User: A histidine on one of the target's helices sits in the middle of this site, with antibody side chains gathered around it. The target is a Rid family hydrolase from Pseudomonadota, possibly just one domain, and the binder is an antibody Fv.

Target sequence: MESDDISLQTECVLNKIKGILESSGYAIDDVIQSRLYLTEIEEWQQVARIHGHYFRDSRPAFTLLHVLPFPEKKMKVAIDIVAKKRQVAINE

Starting Fv: VH: EVHLVESGGGLVQPGRSLRLSCAASGFTFSSYTMHWVRQAPGKGLEWVSDILSVSGNAGYADSVKGRFTVSRDNAKNSLYLQMNSLRGEDTAIYYCAKESVGDPKKGEVYLGVWGQGTTVTVSS VL: DIQMTQSPILLSASVGDRVTITCRASQSISNKLNWYQQRTNGSPRLLIYAASKLQSGVPSRFSGSGSGTDFTLTINSLQPDDEADYYCQQYYLFSYMTFGAGTRLEIK

A model of the two together, with the target as the first chain:
């Protein structure tokens, strides 16, 4: 399922991050910071759109950076996140 | 030659469930984000849901969150909308729409292909 | 959510007229705005994307302009087939899609 298309790579990376968060007792809505690292800066809007699809409710602090190529030559995007557990409001 | 055909509409009682389908043809379904948009009688267009092509990550309008679930089967070129806990205000024509891309580097998207719609009536 | 305010709600005009329909966004959306037409008993169809780009197959009498918060759809030399409802729609990167409430264009 891996693709050379940066939009599909972005979906895959974010889906993996979502799975890791969930296995650790976190949700995508707990993310407070997101950093995107792109080898092709001109494609940033494609990447930001997919990223926004995951984060349009939580809206973490968002940083997008142009980087030199990764060791994996087909890799066009890397993403790291910081998540913090929120206190859930309980209906009284 | 791109075609979207919705089905599964009908008359249902409040509180019941209904599942809509959209059959796609003439394009690589697995490459495109898909949308549901509805239109209540005499009213305007209301975006309902979208679903990404590969991951299946989905979004919902506030009016349907928790009650509706969008899904897709890329092997069958099909999009679905499971509608639970139906209310009178869900009465509408439901359209399936394909997201189309203008200049991808400028993030240009629009709903370029629409089906004919399927009618859902929620009434006692 | 980004609210889209369309005006007028109802517009009545004659064949040959130049008409304008406006759409205002509750925050800047750059040029991330589309215009759709819906004729009676028809499905919506795209007219304009990216605020000003004419979709293939749409007559050149349709045009769009604007950026930021204020957008305009213009129809020059109105034709009978232009009787329809018109909707603006935003797709800003960090928001859900939303439509304006629509403008009904009636031909006298």
């Amino acid at each position: 399922m891996e693709s050379d298309d940066i939009s599909l790579q972005t979906e895959c990376v974010l889906n993996k991050i979502k799975g890791i968060l969930e296995s650790s007792g976190y949700a995508i809505d707990d993310v407070i910071q997101s950093r995107l690292y792109l080898t092709e800066i001109e494609e940033w809007q494609q990447v930001a759109r997919i990223h926004g699809h995951y984060f349009r409710d939580s809206r973490p602090a968002f940083t997008l950076l142009h980087v030199l190529p990764f060791p994996e030559k087909k890799m066009k995007v890397a993403i790291d996140i910081v998540a913090k557990k929120r206190q859930v409001a309980i209906n009284e | 030659e791109v075609h979207l055909v919705e089905s599964g509409g009908g008359l249902v009682q409040p509180g019941r469930s209904l599942r809509l389908s959209c059959a796609a043809s003439g394009f690589t379904f697995s490459s495109y984000t898909m949308h549901w948009v509805r239109q209540a009688p005499g009213k305007g267009l209301e975006w309902v849901s979208d679903i990404l092509s590969v991951s299946g990550n989905a979004g919902y309008a506030d009016s349907v969150k928790g009650r509706f679930t969008v899904s897709r089967d890329n092997a069958k070129n099909s999009l679905y909308l499971q509608m639970n806990s139906l209310r009178g205000e869900d009465t509408a024509i439901y359209y399936c729409a394909k997201e189309s891309v203008g200049d991808p580097k400028k993030g240009e998207v629009y709903l370029g292909v629409w089906g004919q719609g399927t009618t859902v009536t929620v009434s006692s | 959510d980004i609210q889209m305010t369309q005006s007028p709600i109802l517009l009545s005009a004659s064949v040959g007229d130049r008409v304008t329909i406006t759409c205002r966004a509750s925050q800047s959306i750059s040029n991330k705005l589309n215009w759709y037409q819906q004729r009676t008993n028809g499905s919506p169809r795209l007219l304009i994307y990216a605020a000003s780009k004419l979709q293939s197959g749409v007559p050149s009498r349709f045009s769009g302009s604007g950026s930021g918060t204020d957008f305009t759809l213009t129809i020059n030399s109105l034709q009978p087939d232009d009787e329809a409802d018109y909707y603006c729609q935003q797709y800003y990167l960090f928001s859900y899609m939303t439509f304006g409430a629509g403008t009904r264009l009636e031909i006298k």

How do they meet?

Reply: All structures and binding effects here are computed; none of these antibodies has been made or assayed. Numbering runs sequentially along each chain.

The histidine is target His53, touched by heavy-chain Asp50, Leu52 and Asn57 of CDR-H2. That loop also reaches target Glu11 on another helix. CDR-H3 meets target Gln46 and Arg49, while CDR-L3 extends from target Trp44 to Phe62. Each trial is compared with the reference, the best design so far.

User: The first trial is heavy-chain S55W/N57S/A58Q/V109Y. What happens?

Reply: Predicted affinity is about unchanged. Trp55 gives up serine's hydrogen bonds to target Glu11 and Tyr54 and lies against Glu11, Cys12 and Asn15. Ser57 still bonds to target His53 but loses Lys18. Gln58 stays marginal, Tyr109 covers target Arg49 as valine does, and heavy-chain Thr33 gains a bond to that arginine. Gains and losses may cancel, and the start remains the reference.

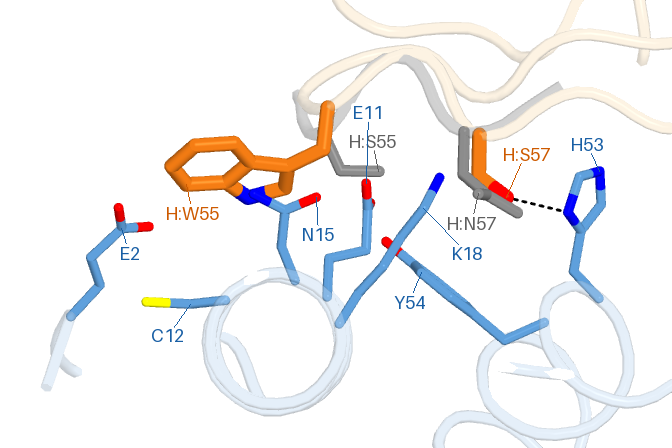
Heavy-chain S55W/N57S near target Glu11, Asn15, His53 and Tyr54, with old side chains gray, new ones orange and target residues blue. In every panel, a dashed line is a polar contact in that particular model; the text goes by what most predictions agree on, which may be fewer bonds.

User: What about heavy-chain K106G?

Reply: The calculation is indifferent. Lysine and glycine both merely graze target Gln45, so this CDR-H3 side chain seems to contribute little.

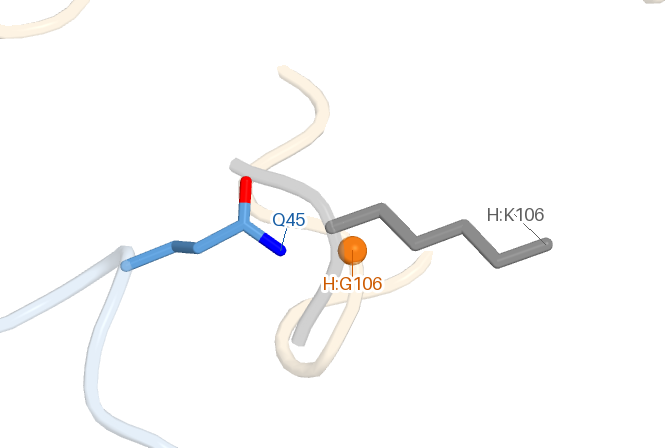
Heavy-chain K106G beside target Gln45.

User: And heavy-chain L52Y/G107I?

Reply: The pair is strongly disfavored by the calculation, which finds no reliable binding arrangement. In the reference, Leu52 nestles among target Glu11, Ile50, His53 and Tyr54, while Gly107 skims Gln45. Tyrosine may be too large for that space, or isoleucine may distort CDR-H3; the two cannot be separated.

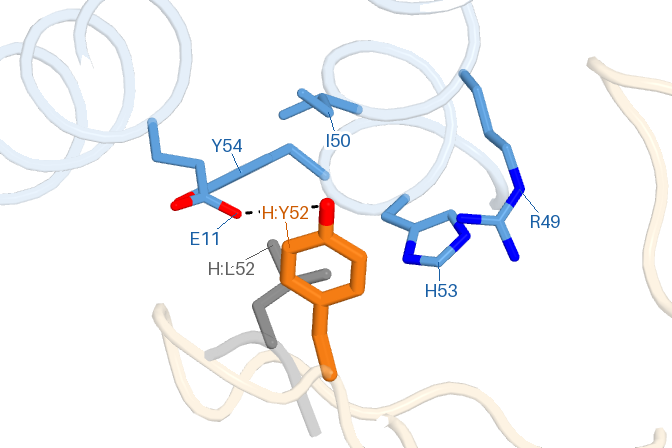
Heavy-chain L52Y with target Glu11, Ile50, His53 and Tyr54.

User: What does reversing a charge with heavy-chain K106D do?

Reply: It leaves expected affinity much the same. Aspartate also just brushes target Gln45, although neighboring heavy-chain Lys105 now touches target Glu42. Position 106 appears insensitive to charge.

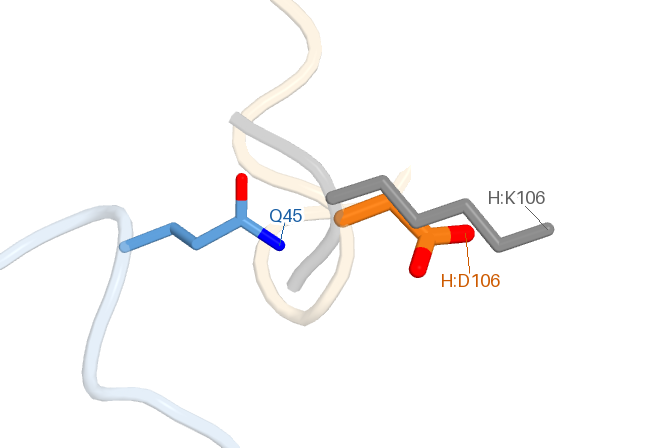
Heavy-chain K106D next to target Gln45.

User: How does heavy-chain D50E fare?

Reply: It is expected to reduce affinity sharply. Glutamate keeps aspartate's hydrogen bond to target His53 and salt bridge to Arg56. However, heavy-chain Asn57 loses His53, and light-chain Tyr96 loses its bond to target Asp57, despite new CDR-L3 contacts with Gln45 and Arg56. The extra methylene probably forces the surroundings to shift, so matching the charge is not enough.

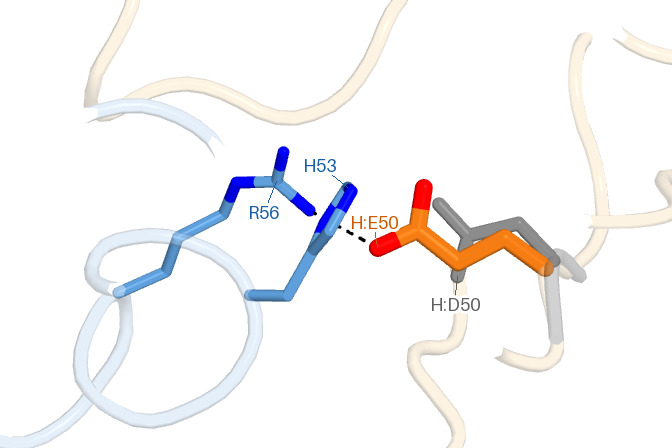
Heavy-chain D50E with target His53 and Arg56.

User: What follows from light-chain S95N?

Reply: No real change in affinity is predicted. Serine sits at the fringe of target Arg56, whereas asparagine hydrogen-bonds to Arg59 in a target loop. Such a peripheral bond may gain little over bonding to water. The starting design is still the reference.

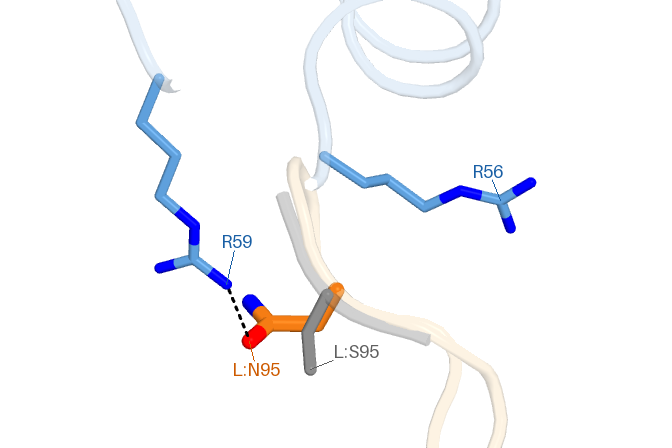
Light-chain S95N near target Arg56 and Arg59.

User: And heavy-chain S53R?

Reply: This replacement is expected to enhance affinity. Serine offers a hydrogen bond to target Glu11. Arginine forms salt bridges with Glu11 and Asp5, bonds to Ser7 and rests against Leu8. A long, positive side chain plausibly suits this acidic patch, and the design becomes the reference.

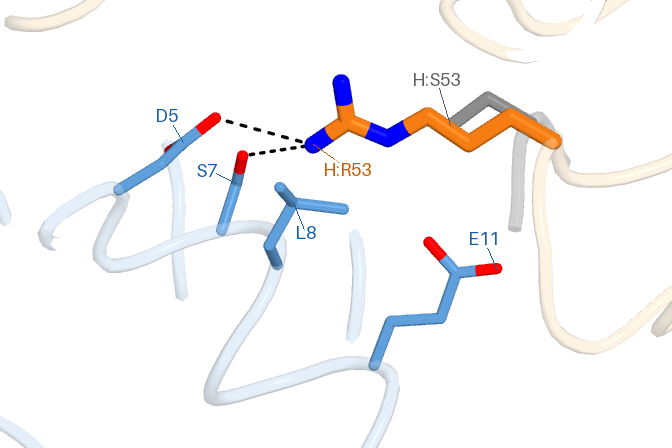
Heavy-chain S53R with target Asp5, Ser7, Leu8 and Glu11.

User: What about heavy-chain S55N with light-chain Y91D?

Reply: The calculation disfavors them. Asn55 loses serine's hold on target Glu11, Asn15 and Tyr54, and heavy-chain Asn57 lets go of target Lys18. Asp91 makes a salt bridge to target Arg49, where tyrosine has no lasting contact, but heavy-chain Glu99 loses its own bridge to that arginine. The new bridge may therefore be only an exchange, while CDR-H2 loosens. Neither replacement is kept.

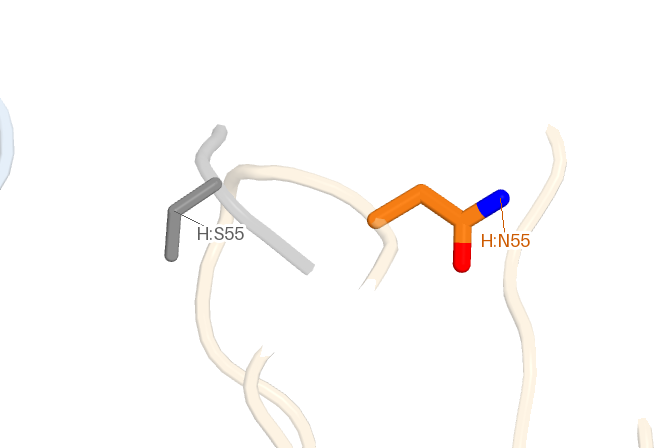
Heavy-chain S55N, with the old binder laid onto the new pose and no target residue close enough to draw.

User: How does heavy-chain D50Y/R53Q/N57Y/V109E turn out?

Reply: A large loss of affinity is predicted, with no dependable pose. The set removes the charges that pair with target Arg56, Asp5 and Glu11, introduces bulky rings at positions bordering His53, and puts an acid where valine touches Arg49. Crowding and lost salt bridges are both plausible, but no single cause can be identified.

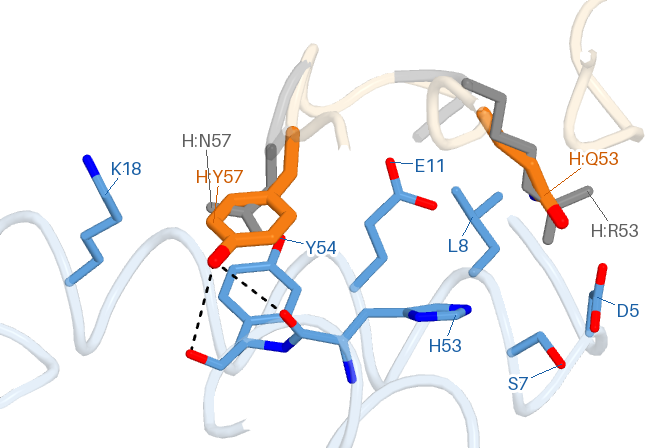
Heavy-chain N57Y/R53Q near target Asp5, Glu11, Lys18, His53 and Tyr54.

User: What of light-chain K32R/Y96Q?

Reply: The calculation rates it level with the reference. Arg32 preserves lysine's hydrogen bond to target Gln45. Gln96 stays against target Arg56 but drops tyrosine's bond to Asp57, and heavy-chain Pro104 leaves target Gln46. The Asp57 bond thus looks dispensable, at least in this combination.

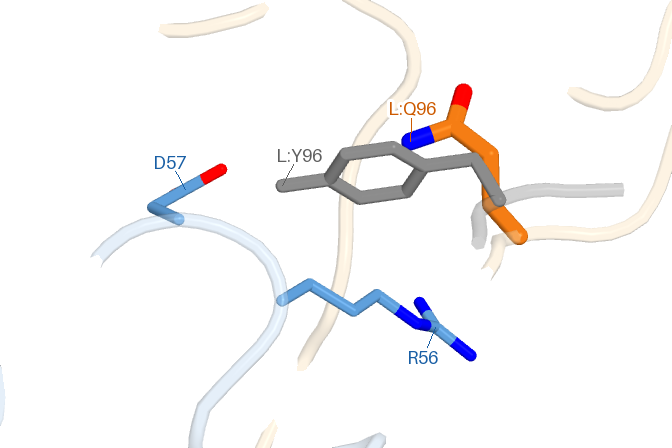
Light-chain Y96Q beside target Arg56 and Asp57.

User: And heavy-chain D50Q with light-chain Y91F/L93I/Y96L?

Reply: Together they are expected to reduce affinity greatly. Gln50 retains target His53 but, being neutral, cannot form the salt bridge to Arg56. Phe91 remains out of steady contact, Ile93 trades target Ala48 for Gln45, and Leu96 loses the Asp57 bond. CDR-H2 also sheds contacts with target Glu11 and Lys18. Given the D50E result, position 50 is a likely contributor, though it is not isolated here.

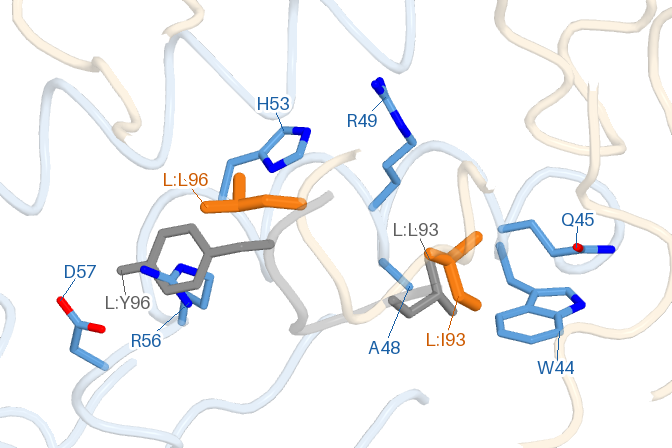
Light-chain L93I/Y96L with target Trp44, Gln45, Ala48, Arg49, Arg56 and Asp57.

User: What happens with heavy-chain P104K and light-chain F94Y?

Reply: The pair is favored by the calculation and joins Arg53 in the new reference. Lys104 touches target Gln46, as proline does. Tyr94 keeps phenylalanine's contacts with target Gly52 and Phe62, extends to His51 and Phe55, hydrogen-bonds to His51 and makes a backbone bond with Arg59. The added hydroxyl may anchor the ring, but the credit belongs to the two replacements jointly.

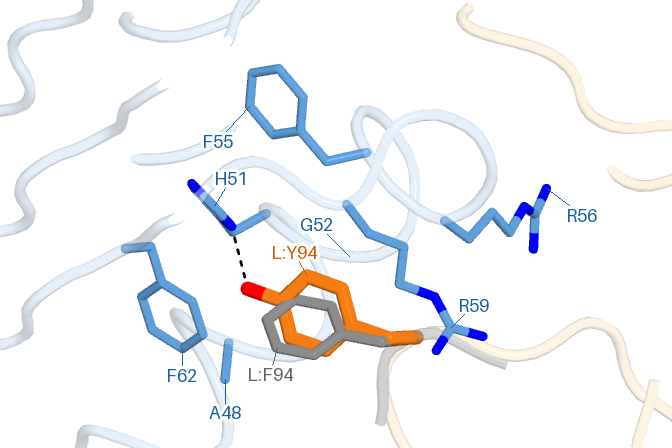
Light-chain F94Y among target His51, Gly52, Phe55, Arg59 and Phe62.

User: What if light-chain Y94I follows?

Reply: Affinity is predicted to fall. Isoleucine loses target His51, Phe55 and Phe62 and only skims Gly52, Arg56 and Arg59. A short, branched side chain apparently cannot cover the surface that a flat ring does, so Tyr94 stays.

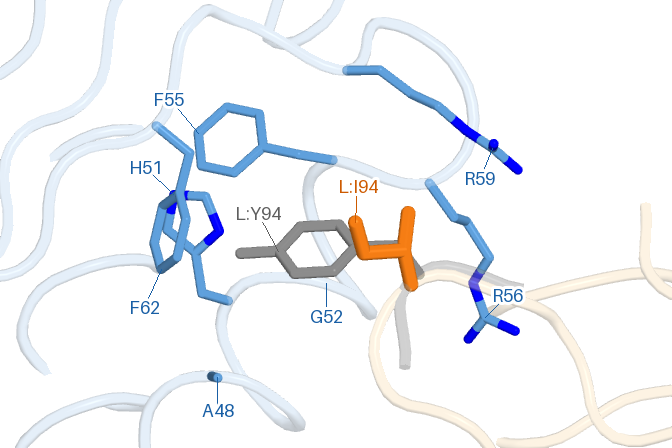
Light-chain Y94I near target His51, Gly52, Phe55 and Phe62.

User: How about heavy-chain L52V/G56P with light-chain Y94N/Y96E?

Reply: This combination is heavily disfavored by the calculation. Val52 no longer reaches target Tyr54, Pro56 has no stable contact, and heavy-chain Ser55 between them loses target Glu11. Asn94 holds only target Gly52, while Glu96 loses Asp57, whose like charge may repel it. Both CDR-H2 and CDR-L3 lose contacts, so the blame cannot be apportioned.

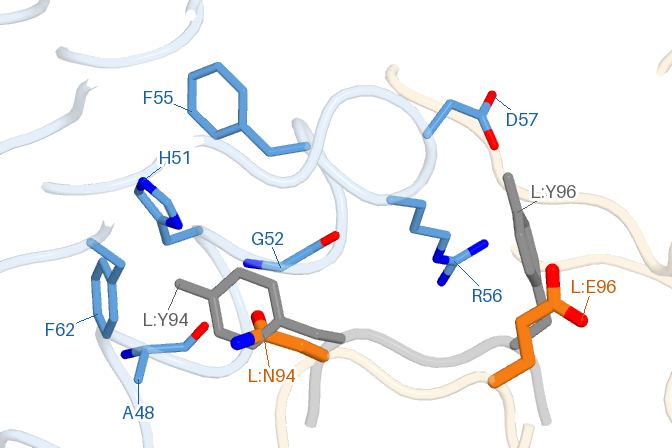
Light-chain Y94N/Y96E with target His51, Gly52, Arg56 and Asp57.

User: And heavy-chain G56K with light-chain S95Q?

Reply: These are expected to reduce affinity. Lys56 finds no partner, although glycine lies near target Glu11, and Gln95 only brushes target Arg59. Light-chain Tyr94 loses target Phe55 and its backbone bond with Arg59, and light-chain Tyr96 no longer lies against Asp57. Either loop may be disturbed, and the reference is unchanged.

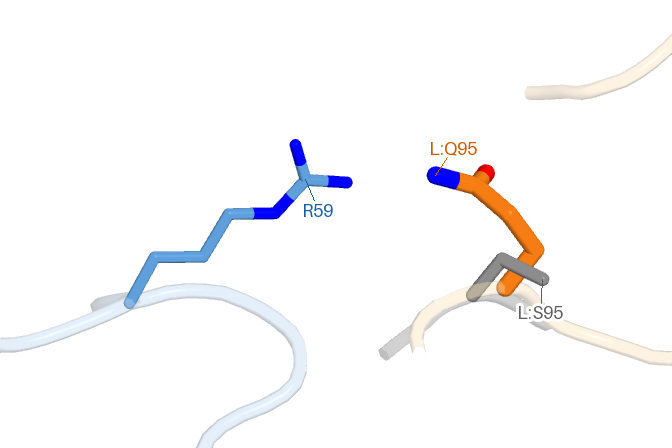
Light-chain S95Q beside target Arg59.

User: What does heavy-chain S31R/R53A/N57H/K106G do?

Reply: It is expected to enhance affinity, and all four replacements enter the reference. Ala53 gives up arginine's salt bridges but keeps a backbone bond with target Glu11. Arg31 in CDR-H1 now touches target Leu8, which serine does not. His57 lays its ring against target Lys18, His53 and Tyr54, still bonding to His53 though no longer to Lys18. Gly106 remains marginal, while heavy-chain Lys105 gains target Glu42 and Gln45, and heavy-chain Leu52 regains Ile50.

Better packing may outweigh the lost bridges. K106G alone is neutral in the starting design, and the other three are never tried singly, so nothing shows that alanine itself beats arginine.

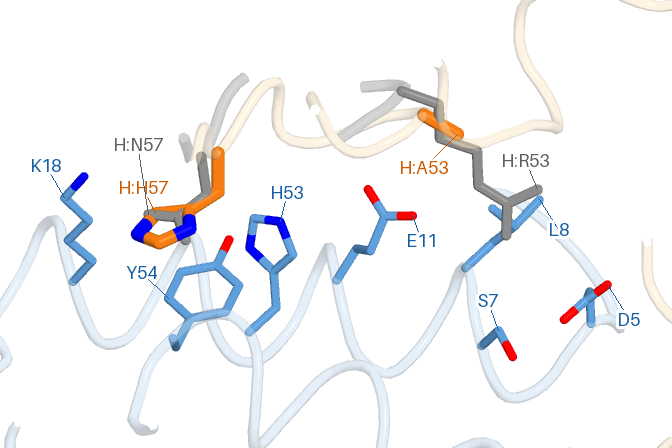
Heavy-chain N57H/R53A with target Asp5, Leu8, Glu11, Lys18, His53 and Tyr54.

User: What about light-chain K32Y?

Reply: Computed affinity holds steady. Tyrosine hydrogen-bonds to target Gln45 just as lysine does, suggesting that this CDR-L1 position needs no charge. Light-chain Tyr91 gains target Arg49 while heavy-chain Glu99 loses its salt bridge there. Lys32 is retained.

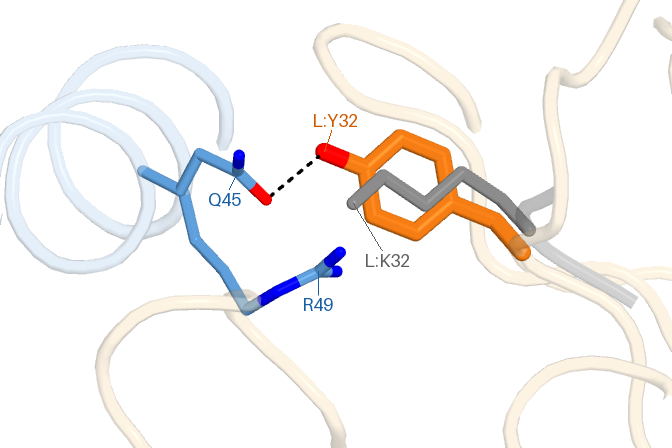
Light-chain K32Y near target Gln45 and Arg49.

User: And heavy-chain E108D/G112D?

Reply: The calculation shows no preference. Neither position makes lasting contact with the target before or after, and a new backbone bond between heavy-chain Gly106 and target Gln45 brings no evident benefit. The reference stands.

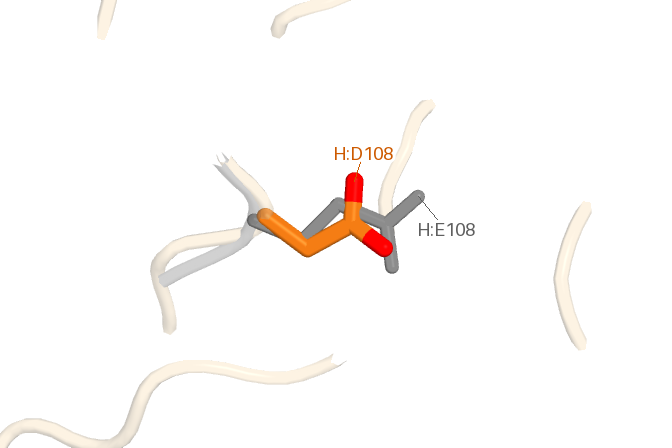
Heavy-chain E108D, with no target residue close enough to draw.

User: Which design is best overall, and what does this target want?

Reply: The best carries heavy-chain S31R/S53A/N57H/P104K/K106G and light-chain F94Y. It is predicted to bind far better than the start, with a confidently modelled interface in which heavy-chain Lys104 also forms a salt bridge to target Asp5.

Final Fv: VH: EVHLVESGGGLVQPGRSLRLSCAASGFTFSRYTMHWVRQAPGKGLEWVSDILAVSGHAGYADSVKGRFTVSRDNAKNSLYLQMNSLRGEDTAIYYCAKESVGDKKGGEVYLGVWGQGTTVTVSS VL: DIQMTQSPILLSASVGDRVTITCRASQSISNKLNWYQQRTNGSPRLLIYAASKLQSGVPSRFSGSGSGTDFTLTINSLQPDDEADYYCQQYYLYSYMTFGAGTRLEIK

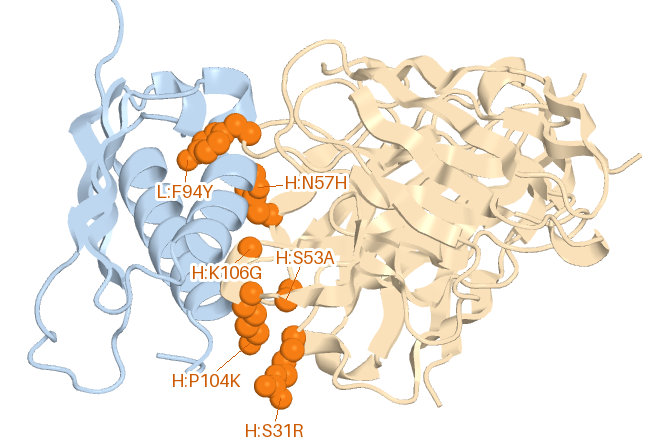
The whole final complex, with the target pale blue, the binder pale orange and side chains that differ from the start as orange spheres.

The predictions favor a close fit around target His53. That means a short acid, aspartate, at heavy-chain 50 to pair with target Arg56, and leucine at heavy-chain 52 against target Ile50 and Tyr54. Histidine at heavy-chain 57 suits the same helix as part of a favored set. Target Glu11 is held by CDR-H2 backbone bonds and heavy-chain Ser55, and arginine near target Leu8, at heavy-chain 53 or 31, features in every improved design.

On the light chain, the predictions favor an aromatic ring at 94, with tyrosine reaching target His51 and Phe55, beside Leu93 against target Trp44 and Ala48. Heavy-chain 106 and light-chain 32 tolerate varied side chains.

The calculations advise against lengthening heavy-chain Asp50 or giving up the ring at light-chain 94. Replacing heavy-chain Leu52 or Gly56 also deserves caution, although those changes appear only in combinations. An added hydrogen bond or salt bridge is worth judging by which existing contacts it displaces.